Scientist: The target is a DUF718 domain protein from Pezizomycotina: MAPVRRIAQIVHLKPSAVEAYKECHANVWPEVLQQIKECNIRDYSIFFDNERTLFATFKYVGDDYEADMEKMRANPRVREWWAMTDGMQESPIPGAVSSAEGSGWWKVLDEVFYTD

The starting binder is this nanobody: QGQLVESGGGLVQPGGSLRLSCADAGDTFGIVMEAWYRQAPGKERELVARIIFGTFIDYADFVKGRFTISRDNAKSTLYLQMNSLKPEDTAMYYCARIDYDPEAEKTNFYWGQGTRVTVSA

The predicted pose of the binder on its target:
């Protein structure tokens, strides 16, 4: 049985996009939700500090993280979703391009404590 | 094909203005996004401007300050006001819309047929 990976990430939300961002996530596209499940992502949450920072966490329960992320990046509906949400966000990663291209958009955080 | 009909394209001199219109002629669900895209010969289609949930407006870096996207809800029409036009703005311009039907749990993506904008020196 493969160990569960816990991932935590941050990105900044443009102040003018707060309402639109929340409305997007009240009705995430079923095609996007299905791809998340198929790519072995579980317990996916996005938190907002009501200032500028979005915090995402999820568990990865698959066997090949890179292959699953490549599958996700290849899905046209996911790419359309990310193009929309990327426009509402500002990446804290210098030189970031988008969620679909380049070396990353959400900044991955180190886990400094965990208990079950 | 599509339920979106663009108009207002044409030939214009550099520095000129055009207003593009996109009429919504079909049944609609909850609107998620309305957008203008463009495609120049030999190039990929690229975003120009969009409105998300009627509240967040996003412009491509290359058009910020020159173009304005807006919507007339009473007429169900999306506009793109294009000012200070440059030869590099020459392209086919397309409107697009994404709707979400929560009962069917389905998204719909619509493209118009496009309207040509030519900016010649």
């Amino acid at each position: 049985m493969a160990p569960v990976r816990r991932i935590a990430q941050i990105v900044h939300l443009k102040p003018s996009a707060v309402e639109a961002y929340k409305e997007c996530h009240a009705n995430v596209w079923p095609e996007v939700l299905q791809q998340i499940k198929e790519c072995n992502i579980r317990d996916y949450s996005i938190f907002f500090d009501n200032e500028r920072t979005l915090f995402a966490t999820f568990k990865y329960v698959g066997d090949d993280y890179e292959a699953d992320m490549e599958k996700m990046r290849a899905n046209p509906r996911v790419r359309e979703w990310w193009a929309m949400t990327d426009g509402m966000q500002e990446s804290p990663i210098p030189g970031a391009v988008s969620s679909a291209e380049g070396s990353g958009w959400w900044k991955v955080l180190d886990e400094v404590f965990y208990t079950d | 094909q599509g339920q979106l009909v663009e108009s207002g394209g044409g030939l214009v001199q550099p520095g000129g203005s055009l207003r593009l219109s996109c009429a919504d002629a079909g049944d609609t669900f909850g609107i998620v996004m309305e957008a203008w895209y463009r495609q120049a010969p030999g190039k990929e289609r690229e975003l120009v401007a969009r409105i998300i949930f009627g509240t967040f407006i996003d412009y491509a870096d290359f058009v910020k300050g020159r173009f304005t996207i807006s919507r007339d809800n009473a007429k169900s029409t999306l506009y793109l006001q294009m000012n200070s036009l440059k030869p590099e703005d020459t392209a086919m311009y397309y409107c697009a819309r994404i709707d979400y039907d929560p009962e069917a749990e389905k998204t719909n993506f619509y493209w118009g047929q496009g309207t040509r904008v030519t900016v010649s020196a």

All structures and outcomes here are computed, with no experimental confirmation.

Can you tell me whether Gly30→Lys with Ile52→Val in the binder damages the interface?

Colleague: No, predicted binding benefits, and this becomes the template, our running best. The starting binder has no reliable placement. Now Lys30 in CDR1 pairs its positive charge with target Glu23, and Val52 in CDR2 nestles against the target's nonpolar Ala20, Met84 and Met88. Either substitution could be responsible.

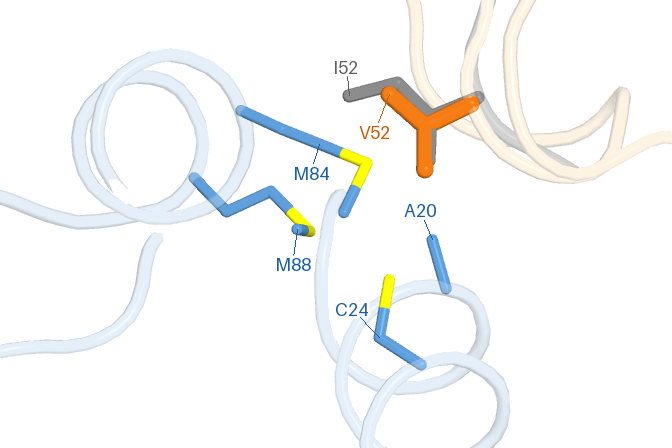
Ile52→Val near target Ala20, Met84 and Met88, with the old side chain gray, the new orange and target residues blue. Only one of the repeated predictions is pictured each time, with dashes for its possible hydrogen bonds; the description keeps to bonds found in a majority of the models.

Scientist: What happens to affinity with Val52→Leu and Phe109→Leu?

Colleague: Predicted affinity falls sharply, and the binder cannot be placed reliably. Leucine may fit Val52's patch poorly, while CDR3 loses the Phe109 ring that lies against target Trp29, Arg77 and Glu80.

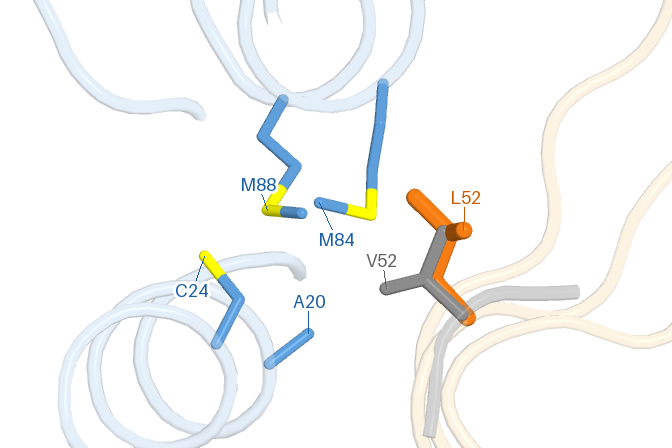
Val52→Leu near target Ala20, Met84 and Met88.

Scientist: What do Phe53→Tyr and Asp58→Thr do to the strength of the complex?

Colleague: They weaken it in the model. In CDR2, Tyr53 keeps phenylalanine's contacts with target Glu23 and Cys24, but Thr58 only grazes target Gly87, where aspartate packs. Binder Val32, Val52 and Phe56 each lose some contact, suggesting a shifted fit.

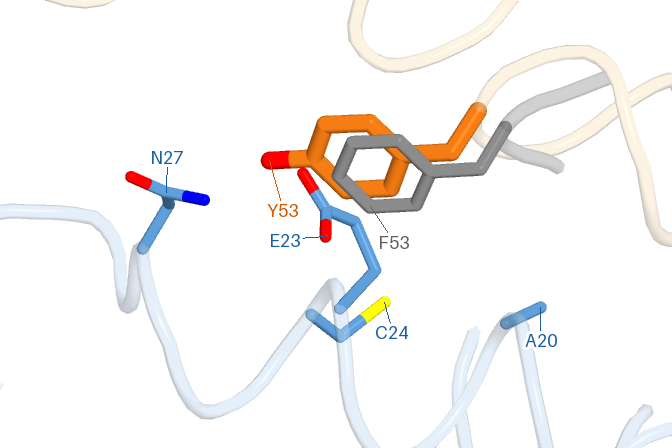
Phe53→Tyr near target Glu23 and Cys24.

Scientist: Would a variant with Arg50→Phe, Val52→Ile, Asp58→Gln and Thr107→Lys bind weaker than the template, or stronger?

Colleague: Much weaker, by prediction, with no dependable binding mode. Phenylalanine cannot reproduce Arg50's hydrogen bond to the target's Ala83 backbone, and lysine may be too long for Thr107's place beside target Trp29 and Glu31.

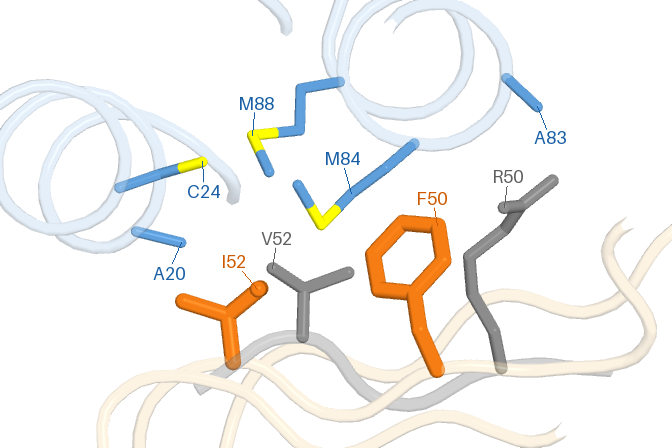
Val52→Ile and Arg50→Phe near target Ala83, Met84 and Met88.

Scientist: Do Arg50→Trp, Asp58→Thr, Glu105→Met and Thr107→Asn damage the interface?

Colleague: Yes, predicted binding suffers badly, and placement becomes uncertain. The hydrogen-bonding side chains of binder Arg50 and Thr107 are again replaced together, a plausible but unisolated cause.

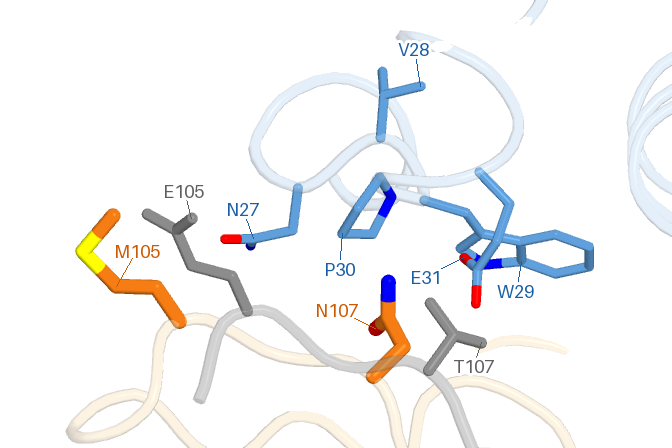
Thr107→Asn and Glu105→Met near target Trp29, Pro30 and Glu31.

Scientist: How does affinity respond to Val52→Leu with Thr107→Ser?

Colleague: It falls steeply in the prediction, leaving no trustworthy pose. Serine keeps the hydroxyl that could bond to target Glu31 but lacks threonine's methyl for packing against target Trp29. Leu52 is also a suspect again.

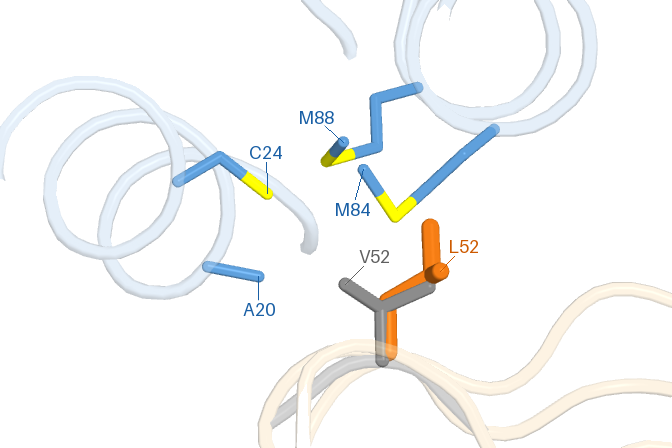
Val52→Leu overlaid on the template's pose, near target Ala20, Met84 and Met88.

Scientist: What do Phe53→Ala and Glu105→Val do to the complex?

Colleague: They greatly strengthen it in the model, and both enter the template. Ala53 sits against target Ala20 and Glu23, giving up Cys24, while binder Met33 replaces Val32 against target Met84. Val105, like glutamate, only brushes target Pro30. Removing the ring may let CDR2 settle, and removing a negative charge may suit this acidic surface.

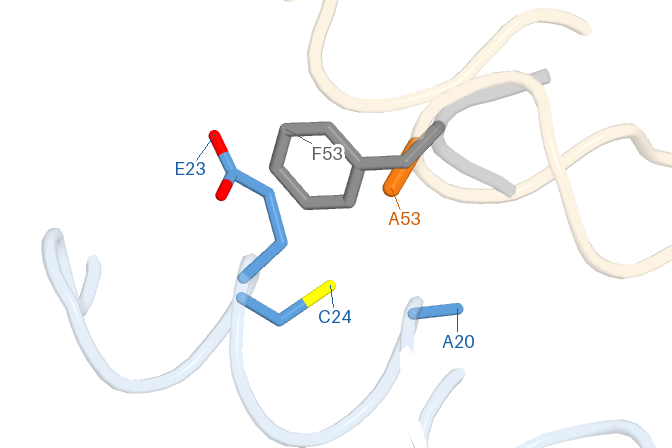
Phe53→Ala near target Ala20, Glu23 and Cys24.

Scientist: Would Val52→Ile with Ala104→Glu bind weaker or stronger?

Colleague: Probably neither; predicted binding is roughly equal, so the template stays. Ile52 keeps target Met84 and Met88 but loses Ala20, and binder position 104 makes no lasting contact either way. Isoleucine, branched like valine, seems tolerable in this background.

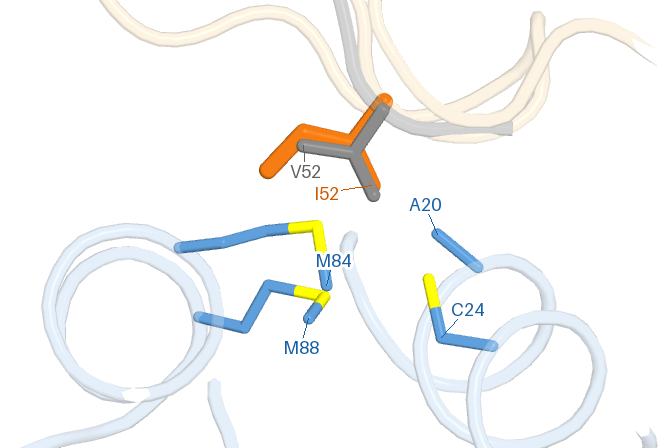
Val52→Ile near target Ala20, Met84 and Met88.

Scientist: Does Phe56→Ser with Val105→Ile harm the interface?

Colleague: Yes, predicted binding suffers severely, with no convincing placement. Phe56 in CDR2 spans target Lys14, Ser16, Ala17, Gly87 and Met88, which little serine could hardly cover. That seems likelier to matter than the change at peripheral binder position 105.

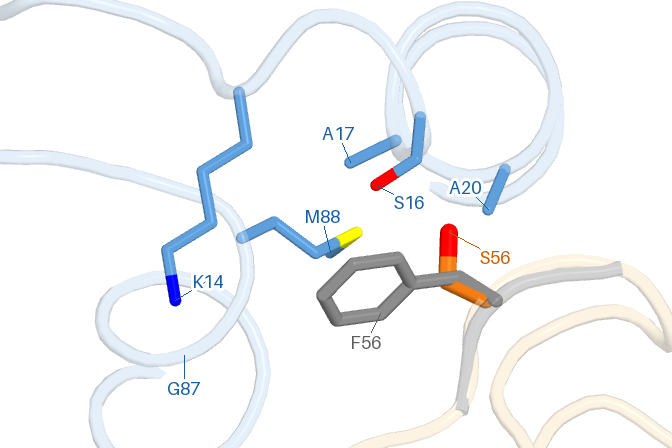
Phe56→Ser overlaid on the template's pose, near target Lys14, Ala17 and Met88.

Scientist: What happens to affinity with Val32→Ile, Val105→Lys, Lys106→Glu and Phe109→Arg?

Colleague: Predicted affinity falls. Arg109 forms salt bridges with target Glu31 and Glu80, but gives up the ring's packing and approaches the target's positive Arg77. The other substituted positions remain marginal contacts, and binder Asp58 loses its packing against target Gly87.

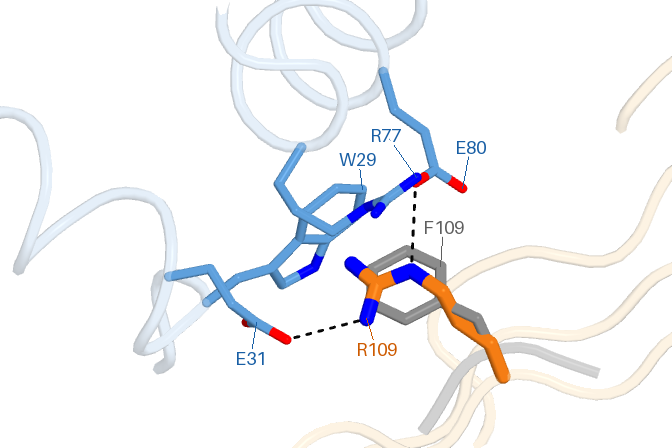
Phe109→Arg near target Trp29, Glu31, Arg77 and Glu80.

Scientist: What do Met33→Pro, Ile98→Phe, Lys106→Arg and Phe109→Thr do to the complex?

Colleague: They weaken it greatly in the model, leaving its arrangement unresolved. Binder Ile98 and Phe109 both lean on target Trp29, and Met33 on target Met84, so both hydrophobic patches may be disturbed. Proline could also distort CDR1.

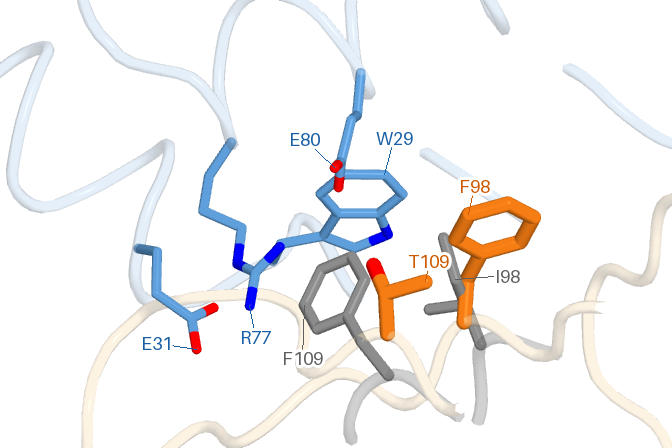
Phe109→Thr and Ile98→Phe overlaid on the template's pose, near target Trp29 and Arg77.

Scientist: Would Tyr100→Pro with Phe109→Ile bind weaker or stronger?

Colleague: Weaker, the prediction says. Pro100 keeps target Asn27 and trades Pro30 for Trp29, while Ile109 retains only target Arg77. New contacts from binder Arg50 and Thr107 apparently fail to compensate.

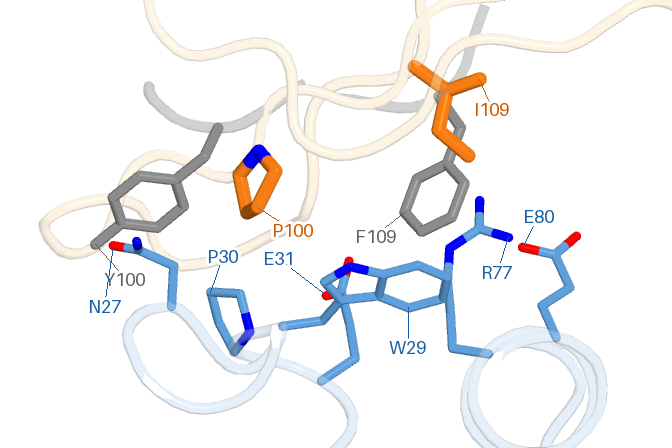
Phe109→Ile and Tyr100→Pro near target Asn27, Trp29 and Arg77.

Scientist: Do Asp101→Asn, Lys106→Glu, Asn108→Tyr and Phe109→Arg damage the interface?

Colleague: No, predicted binding benefits, and all four join the template. Arg109 again bridges target Glu31 and Glu80, but now also packs against Arg77 and Glu80, despite Arg77's like charge. Binder Val32 gains packing with target Trp29, and Val105 with target Pro30.

Glu106 and Arg109 also appear in an earlier losing trial, so context seems decisive. Binder positions 101 and 108 make no stable contact before or after, leaving their role unexplained.

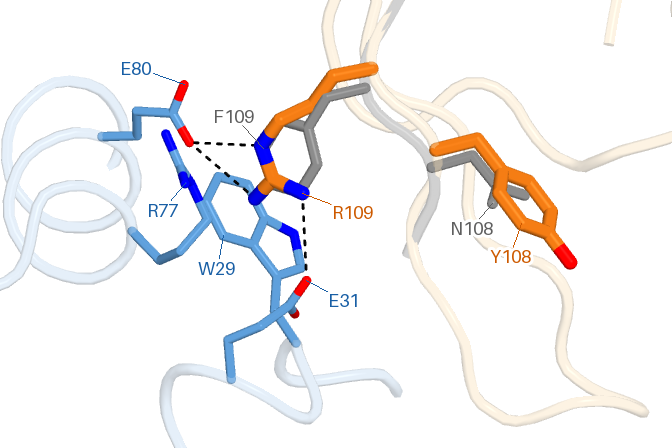
Phe109→Arg and Asn108→Tyr near target Glu31, Arg77 and Glu80.

Scientist: What happens to affinity with Phe56→Tyr and Thr107→Asn?

Colleague: It is predicted to fall. Tyr56 gains a hydrogen bond to the target's Gly87 backbone but loses target Lys14. Asn107 makes a backbone hydrogen bond with target Glu31 but loses target Trp29. Binder Glu106 also approaches that glutamate, possibly adding repulsion.

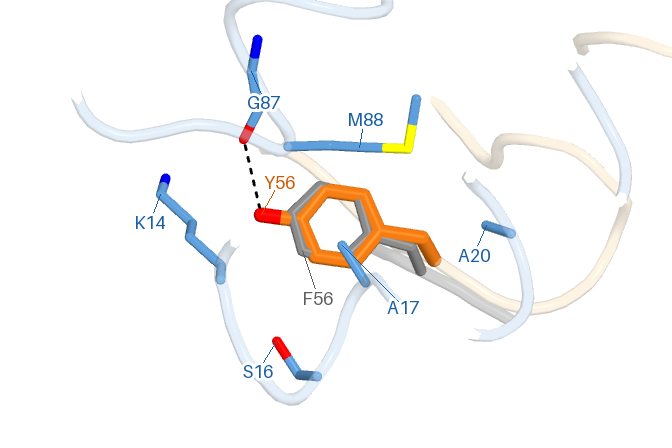
Phe56→Tyr near target Lys14, Gly87 and Met88.

Scientist: What do Val105→Trp and Glu106→Tyr do to the complex?

Colleague: They weaken it in the model. Position 105 still rests on target Pro30 and position 106 still skims it, so the contacts don't explain the loss.

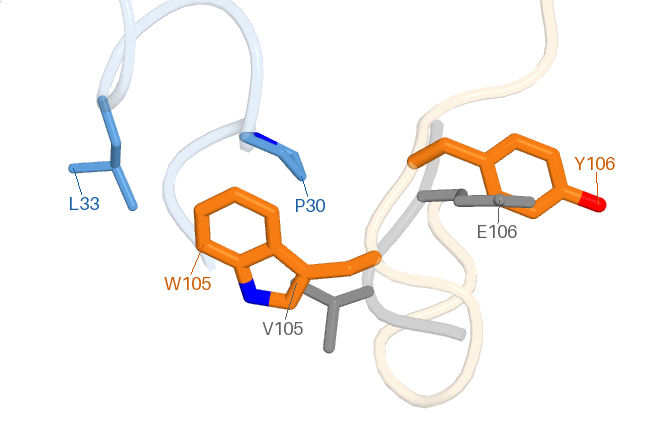
Val105→Trp and Glu106→Tyr near target Pro30 and Leu33.

Scientist: Would Arg50→Phe with Phe56→Gln bind weaker or stronger?

Colleague: Far weaker, by prediction, with no reliable placement. CDR2 gives up both the arginine that bonds to target Ala83 and the ring beside target Met88; either loss could matter.

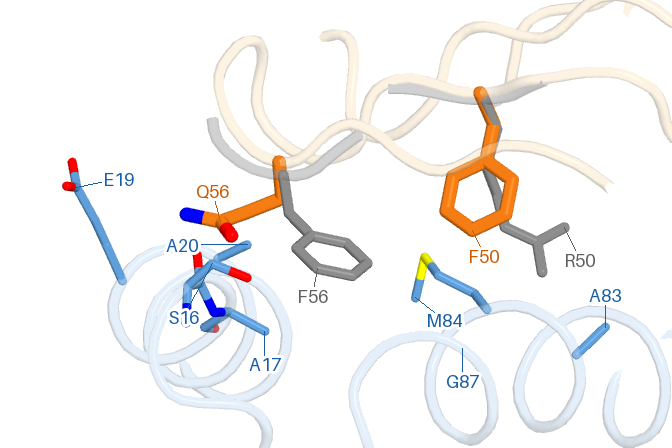
Phe56→Gln and Arg50→Phe overlaid on the template's pose, near target Ala17, Ala83 and Gly87.

Scientist: Does Val32→His with Phe56→Trp hurt the interface?

Colleague: Yes, predicted binding suffers. His32 touches target Asn27 and exchanges packing against target Trp29 for a hydrogen bond. Trp56 bonds to target Ser16 but loses Lys14, and binder Met33 leaves target Met84. The added hydrogen bonds seem not to repay the lost packing.

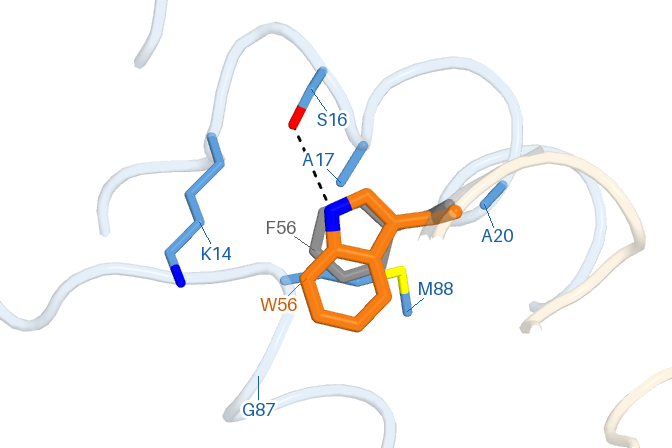
Phe56→Trp near target Lys14, Ser16 and Met88.

Scientist: How does affinity respond to Lys30→Tyr, Arg50→Phe, Tyr100→Thr and Thr107→Tyr?

Colleague: Predicted affinity drops sharply, and no credible pose emerges. Tyr30 cannot form lysine's salt bridge with target Glu23, and the other substitutions put contacts with target Ala83, Asn27, Trp29 and Glu31 at risk. Their effects cannot be separated.

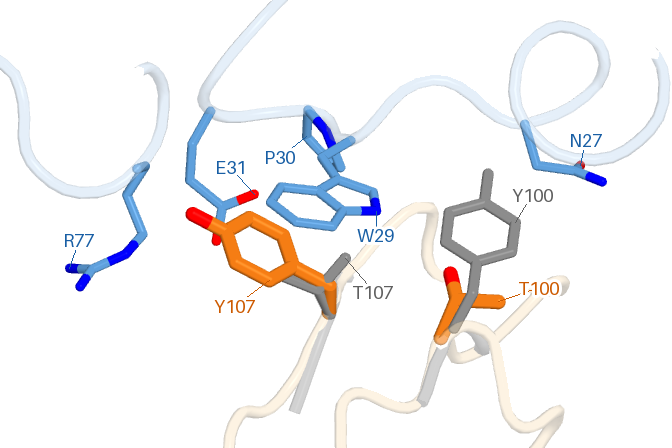
Thr107→Tyr and Tyr100→Thr overlaid on the template's pose, near target Asn27, Trp29 and Glu31.

Scientist: Which design is best overall?

Colleague: The current template: QGQLVESGGGLVQPGGSLRLSCADAGDTFKIVMEAWYRQAPGKERELVARIVAGTFIDYADFVKGRFTISRDNAKSTLYLQMNSLKPEDTAMYYCARIDYNPEAVETYRYWGQGTRVTVSA

It carries Gly30→Lys, Ile52→Val, Phe53→Ala, Asp101→Asn, Glu105→Val, Lys106→Glu, Asn108→Tyr and Phe109→Arg. Its interface is confidently modelled, and its predicted binding is far better than the starting binder's.

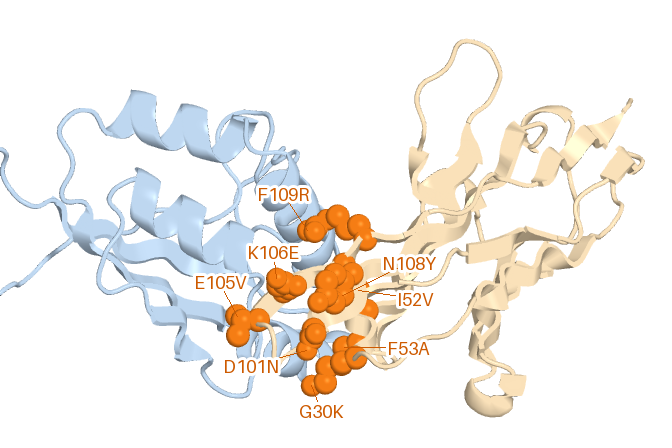
The final complex, with the target pale blue, the binder pale orange and side chains differing from the start as orange spheres.

Scientist: What does this target want from a binder?

Colleague: The predictions favor nonpolar packing on two patches. Binder Met33, Val52, a small Ala53 and an aromatic Phe56 cover the area around target Ala20, Met84 and Met88. Binder Val32, Ile98 and Thr107 surround target Trp29, with Tyr100 and Val105 on neighboring target Asn27 and Pro30.

They also favor positive side chains facing the target's glutamates: Lys30 at Glu23 and, depending on context, Arg109 at Glu31 and Glu80. Binder Arg50 and Thr107 supply hydrogen bonds to the target's Ala83 backbone and Glu31, respectively.

In the binder, they argue against aromatics at 50, leucine at 52, bulky rings at 105 and 106, and replacing Phe56 or Thr107, even conservatively. Every trial combines substitutions, so each single-position preference remains an inference.